Engineer: The target is a protein with a type II mannose-6-phosphate isomerase C-terminal domain, and this sequence may cover just one domain. Its site combines strands and loops, and the binder is an 81-residue helical minibinder.

Target: MNFDPKSFSNNPYVKKVEKPWGYELHWVPENKPYMGKVIHINASARLSLQIHDQKQESWYLINGKAKVIWDNNKGELIETELENGKGYTTEIGQRHRLCGITDCDIIEVSTPEMGTTYRLEDDYKRPDETPTQRKKERGETT

Starting binder: LSEEEEREIEERLERMTKRLSKYLNDPNSRLFKRFAAEARELAAAAGGDGSEGRKVSSAAVRRAFREVFRQQLRAQARARQ

Co-folded model of the target and the binder:
Amino acid sequence: MNFDPKSFSNNPYVKKVEKPWGYELHWVPENKPYMGKVIHINASARLSLQIHDQKQESWYLINGKAKVIWDNNKGELIETELENGKGYTTEIGQRHRLCGITDCDIIEVSTPEMGTTYRLEDDYKRPDETPTQRKKERGETT
Amino acid sequence: LSEEEEREIEERLERMTKRLSKYLNDPNSRLFKRFAAEARELAAAAGGDGSEGRKVSSAAVRRAFREVFRQQLRAQARARQ
């Protein structure tokens, strides 16, 4: 099996996406079958309470203190403080909301950035993040 | 997909709908409004004019929600094979 050297890139990659609660550093290019981000959450800020229709993601705390409000296996929203050294994984349709206790950094790995994020509750009153809305907010016009 | 996989998908959809019931049954919620629009689009595609009155039942909203997520859960299951 031969590789296609013309498709190879040796350039490091990062894209910063500003958010009202902090920012994301996307360190995997958008054309891969996976995504990786560092999510920075300002102290006392929180993401929307949301569900995804396509995206599945896992979180790993790397700095600071954070918690997640998310569905348990009984259909109840519970609060879990993230422990160092452990991964936390969501499923399609599971409600979740990451919250910064202090300024914090979280690694997120996920399936590709596809589909819609439905924001059930949002401190910033942002629209759902559809594929079209996502491109607009990131300055990606086609 | 196998019969077992389809059954598991329907069970997941039922649990998901129950967890989100406060939104899917509340006409003022953002989720209801989005899937009310989806329900109207589905009715139009099924042969309606899409210009009927604005009456969209909670049942129609829940059905639209389940249909969108059913397709995603099926796609997820097929990708694992």

Analyst: Every structure and effect on binding here is a prediction, presumably a reasonable guess, and none is measured. Binder helix 1 lies along target G93, R95 and L120, helix 2 meets target Y118 and the loop around D128, and helix 3 faces target I51 through Q56 and I92. Each mutant is compared with the reference, the best design so far.

Engineer: What does Y23L/F65E do to the starting binder?

Analyst: The modelled interaction gets far weaker. Binder Y23, on helix 1, rests on target L120 and hydrogen-bonds to E121, while binder F65, on helix 3, touches target I51. The mutant cannot be placed reliably, so losing either ring could be responsible.

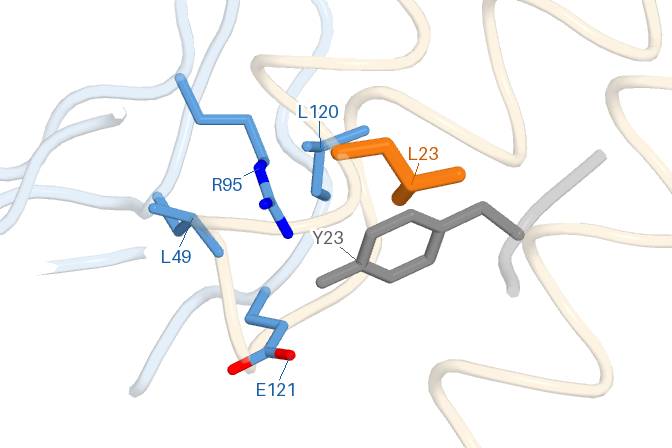
Y23L is overlaid on the earlier pose, with the old side chain gray, the new one orange and target L49, R95, L120 and E121 blue. In every panel, a dashed line is a polar contact in that particular model; only those that persist from model to model count as bonds in the text.

Engineer: And R30N/L73F/A77R?

Analyst: The modelled interface holds about level. On binder helix 2, R30 hydrogen-bonds to the backbone of target R119 and R126, which the shorter asparagine only grazes. Binder 73 meets target I92 with either side chain, and binder 77 makes no lasting contact.

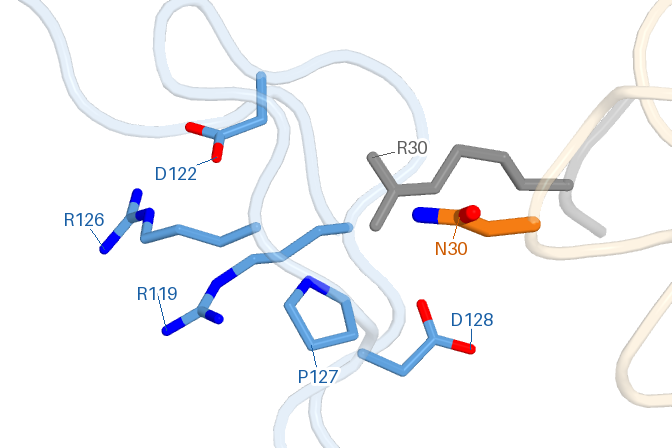
R30N is shown with target R119, R126, P127 and D128.

Engineer: How about Y23T/L31W/F65V?

Analyst: The modelled interface deteriorates sharply, leaving no dependable pose. The rings facing target L120 and I51 are gone, and a bulky tryptophan replaces the helix 2 leucine lying against target Y118 and L120. These effects cannot be separated.

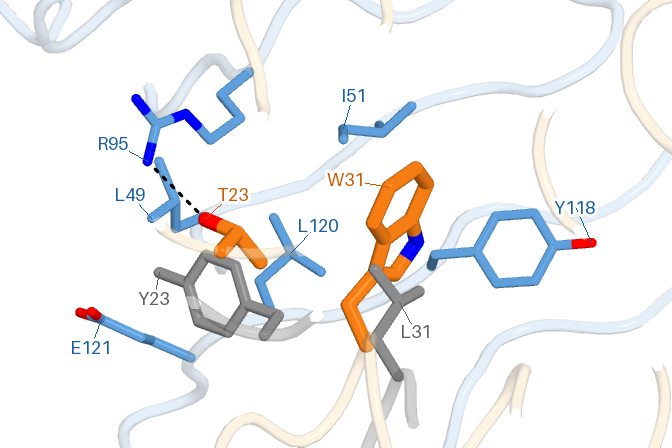
L31W and Y23T appear with target I51, Y118, L120 and E121.

Engineer: What happens with R34F/Q76L?

Analyst: The modelled interaction is about as strong as before. Binder 34 loses its salt bridge to target D128 but lays a ring against Y118, D128 and T130. Binder 76 trades its hydrogen bond to target Q56 for simple contact. New packing may offset the lost polar bonds.

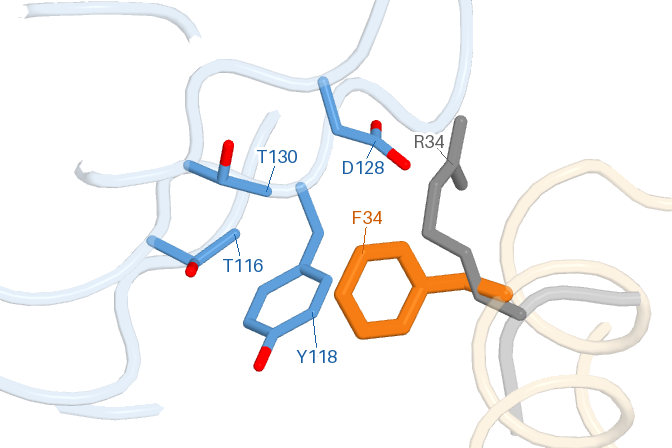
R34F is drawn with target Y118, D128 and T130.

Engineer: And R30Q/Q72E?

Analyst: The modelled interaction gets stronger, making this the reference. Binder Q30 gives up target R119, keeps the backbone bond to R126, and adds contact with P127 and a hydrogen bond to D128. Binder E72, on helix 3, still bonds to target Q54 but brings a negative charge near D53. The glutamine seems the likelier help, though it is not tested alone.

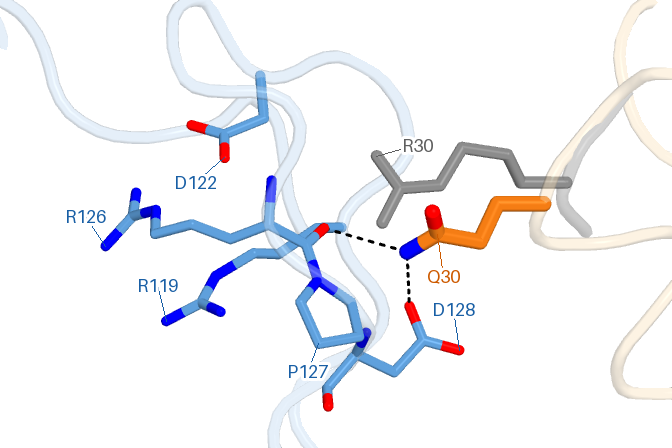
R30Q is shown with target R119, R126, P127 and D128.

Engineer: What about R19V/E38S/Q71R?

Analyst: The modelled interface improves, and all three mutations carry forward. On helix 1, binder 19 loses its salt bridge to target D71 and its bond to the G93 backbone, retaining contact with G75. Binder 38 and 71 have no steady partners. Binder R34 regains its salt bridge to target D128, but the contacts do not clearly explain the gain.

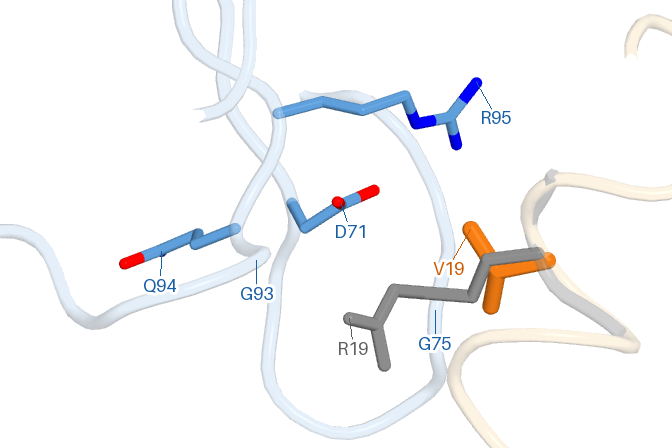
R19V appears with target D71, G75, G93 and R95.

Engineer: What does E72D do?

Analyst: It makes the modelled interaction much weaker. The shorter acid stays near target D53 but loses contact with Q54, and binder Q30 loses its bond to target R126. Plausibly the repulsion remains with less to compensate for it.

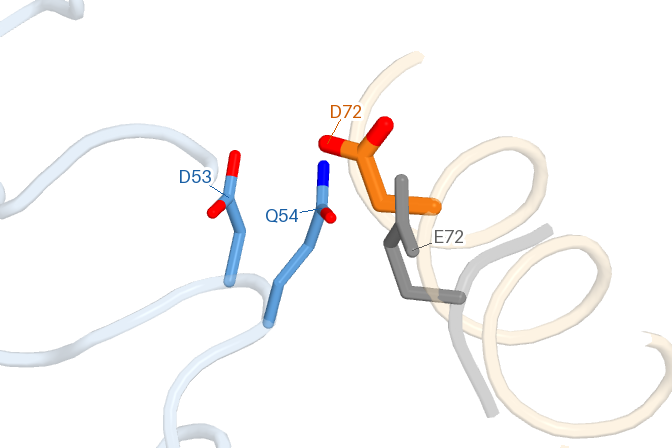
E72D is drawn with target D53 and Q54.

Engineer: And Q30L/F69L?

Analyst: The modelled interface deteriorates greatly, and the binder has no trustworthy placement. In the reference, binder F69 on helix 3 nestles among target I51, H52, D53, I92 and Y118. Leucine may fill that space poorly, and at binder 30 it cannot make glutamine's hydrogen bonds. Either loss could matter.

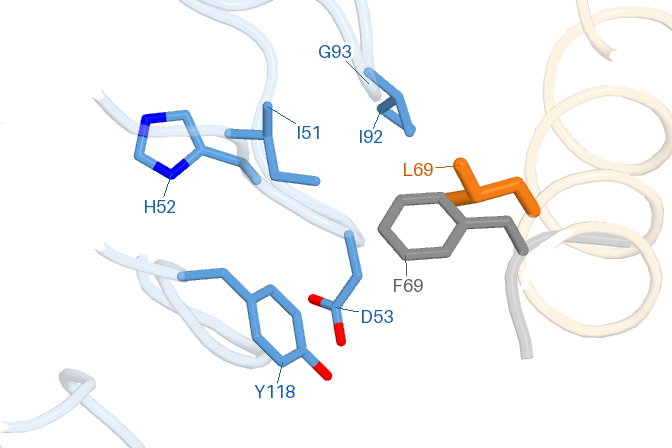
F69L is shown with target I51, H52, D53, I92 and Y118.

Engineer: How does Y23L fare alone?

Analyst: The modelled interaction gets far weaker. Leucine still touches target L120 but has no hydroxyl for E121. Binder K22 also loses its salt bridge to target E121, and binder Q30 its hold on target D128. Hydrophobic contact alone seems insufficient here.

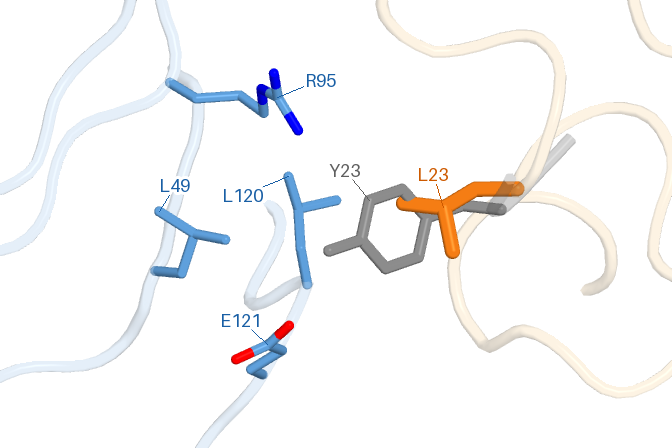
Y23L appears with target L49, R95, L120 and E121.

Engineer: What about E72G?

Analyst: The modelled interface improves, so this becomes the reference. Glycine hardly reaches the target, but binder V68 now meets target D53, and binder M16 and F69 meet target G93. Removing the acid probably relieves repulsion from D53 and may let the helix settle closer, whereas aspartate shortens the side chain but keeps the charge.

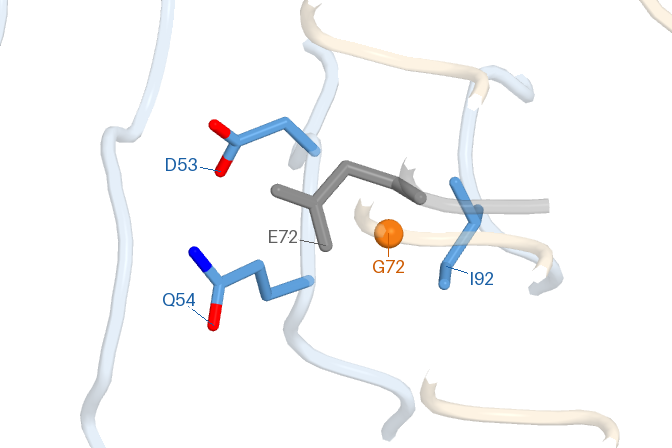
E72G is drawn with target D53, Q54 and I92.

Engineer: And E5Q?

Analyst: The modelled interaction is essentially unchanged. This position, early in binder helix 1, has no persistent target contact with or without its charge.

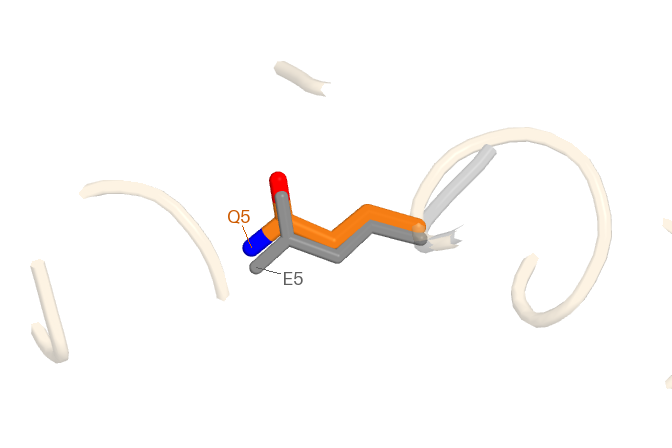
E5Q is shown with no target residue near enough to draw.

Engineer: What comes of M16I/R54V?

Analyst: Little changes in the modelled interface. On binder helix 1, isoleucine keeps methionine's contact with target G93 but loses I92, while binder F65 picks up target I51. Binder 54, in a loop, does not engage the target.

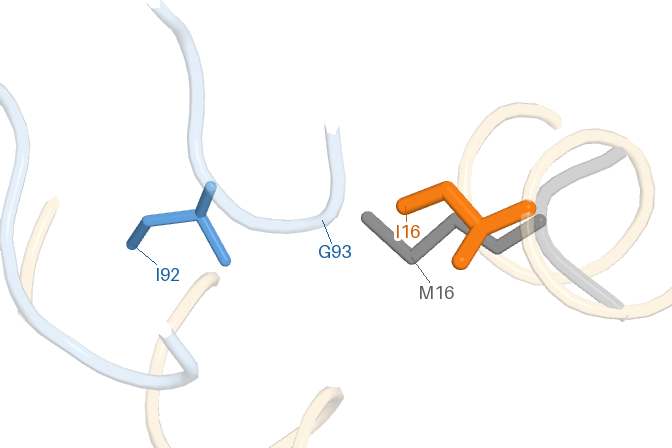
M16I appears with target I92 and G93.

Engineer: And F69Y?

Analyst: The modelled interaction becomes much weaker. Tyrosine gains a hydrogen bond to the backbone of target H52 but loses contact with G93 and Y118. Accommodating the hydroxyl may shift the ring out of a snug fit, costing more than the bond returns.

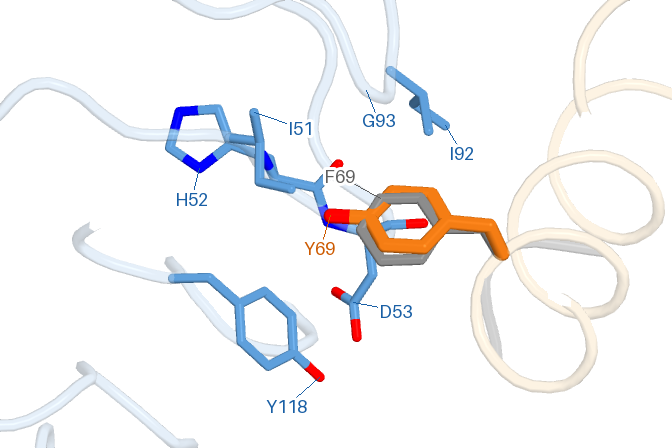
F69Y is drawn with target I51, H52, D53, I92, G93 and Y118.

Engineer: How about M16I/E52P?

Analyst: The modelled interface stays much the same. Binder I16 again touches target G93 without I92, and binder loop position 52 has no steady partner before or after.

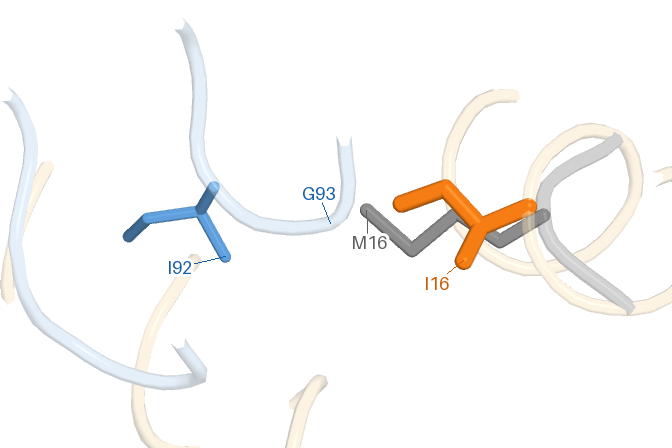
M16I is shown beside target I92 and G93.

Engineer: What does E14D/N25D/V61A do?

Analyst: It leaves the modelled interaction about where it is. Binder 14 and 25 on helix 1, and 61 on helix 3, make no stable target contact in either form.

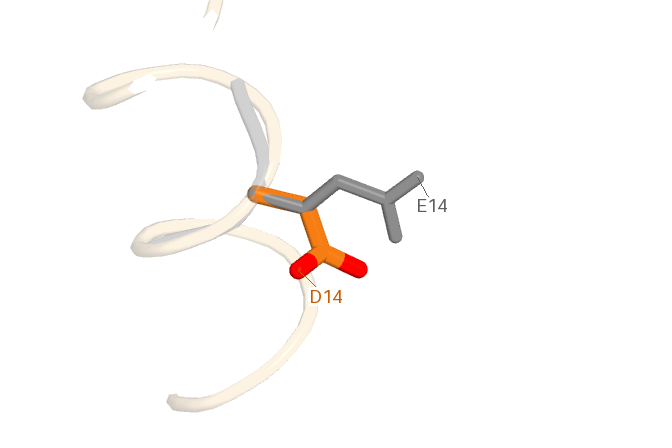
E14D appears with no target residue close enough to draw.

Engineer: And F35M/K55P?

Analyst: The modelled interface neither improves nor deteriorates appreciably. On binder helix 2, methionine leans on target Y118 as phenylalanine does, suggesting a ring is optional there. Binder loop position 55 stays out of steady contact.

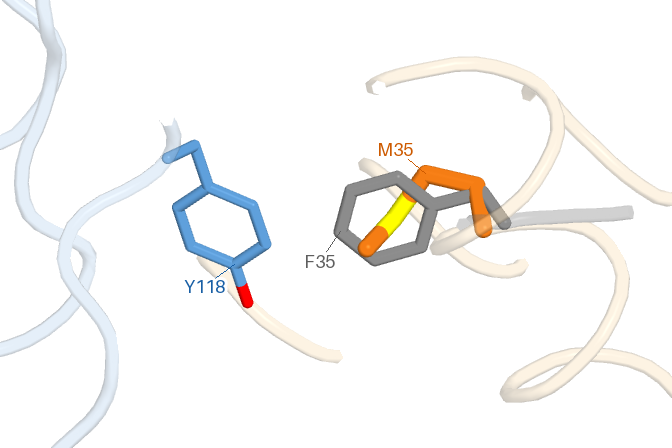
F35M is drawn with target Y118.

Engineer: What about L20Y/Q30Y?

Analyst: The modelled interface deteriorates markedly. Binder Y20 keeps leucine's contact with target R95 and bonds to the G93 backbone. Binder Y30 still bonds to target D128 but trades R126 for R119 and L120. Meanwhile binder Y23 loses target L120 and E121, and binder L31 loses target Y118. One or both new rings may be displacing their neighbours.

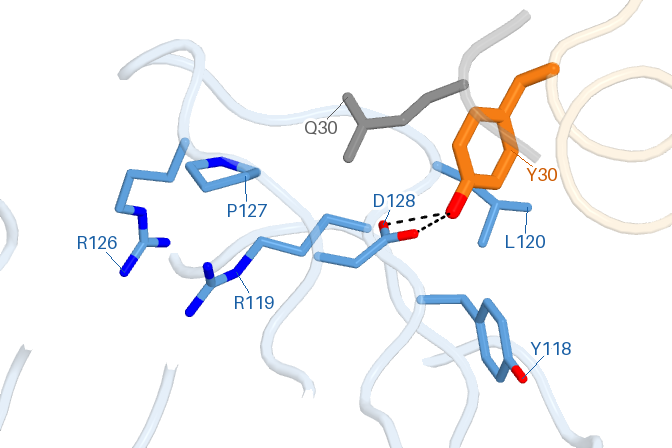
Q30Y is shown with target R119, L120, R126 and D128.

Engineer: And V19Q/Y23R?

Analyst: The modelled interaction gets far weaker, with no reliable docking. In the reference, binder V19 touches target G75, and binder Y23 holds target L120 and E121. Losing the tyrosine is the likelier cause, given Y23L alone, but V19Q may contribute.

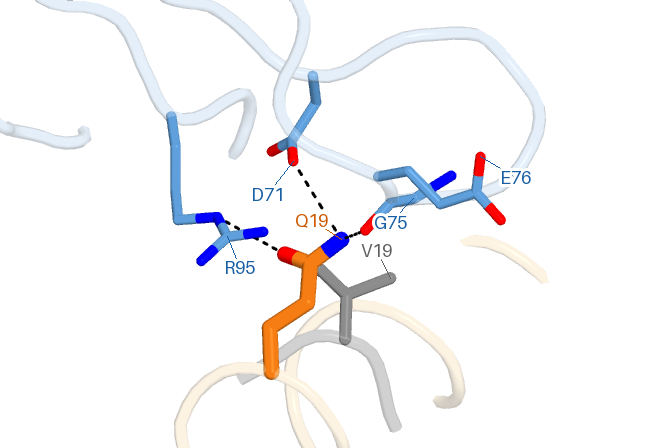
V19Q appears with target D71, G75, E76 and R95.

Engineer: Which design is best overall?

Analyst: The one carrying R19V/R30Q/E38S/Q71R/Q72G relative to the start. Its modelled interaction is far stronger, and its interface is predicted with confidence.

Final binder: LSEEEEREIEERLERMTKVLSKYLNDPNSQLFKRFAASARELAAAAGGDGSEGRKVSSAAVRRAFREVFRRGLRAQARARQ

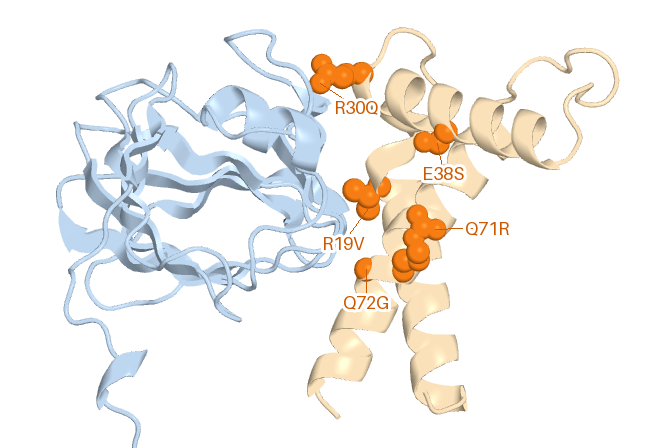
The final complex shows the target in pale blue and the binder in pale orange, with side chains that differ from the start as orange spheres.

Engineer: What does this target want from a binder?

Analyst: The predictions favor aromatic anchors: phenylalanine at binder 69, among target I51, I92 and Y118, and tyrosine at binder 23, covering target L120 while bonding to E121. Glutamine at binder 30 suits target R126 and D128, and glycine at binder 72 suits the approach to target D53.

Around these, the binder's hydrophobic M16, L20, L31, F35 and L73 cover target I92, G93, R95, Y118 and L120, while binder R34 and Q76 pair with target D128 and Q56. Binder 16, 34, 35, 73 and 76 tolerate the hydrophobic replacements tried.

The predictions argue against an acid at binder 72, replacing binder Y23, adding even a hydroxyl to binder F69, or putting tyrosines at binder 20 and 30 together. A new hydrogen bond seems a poor trade when it disturbs an anchor.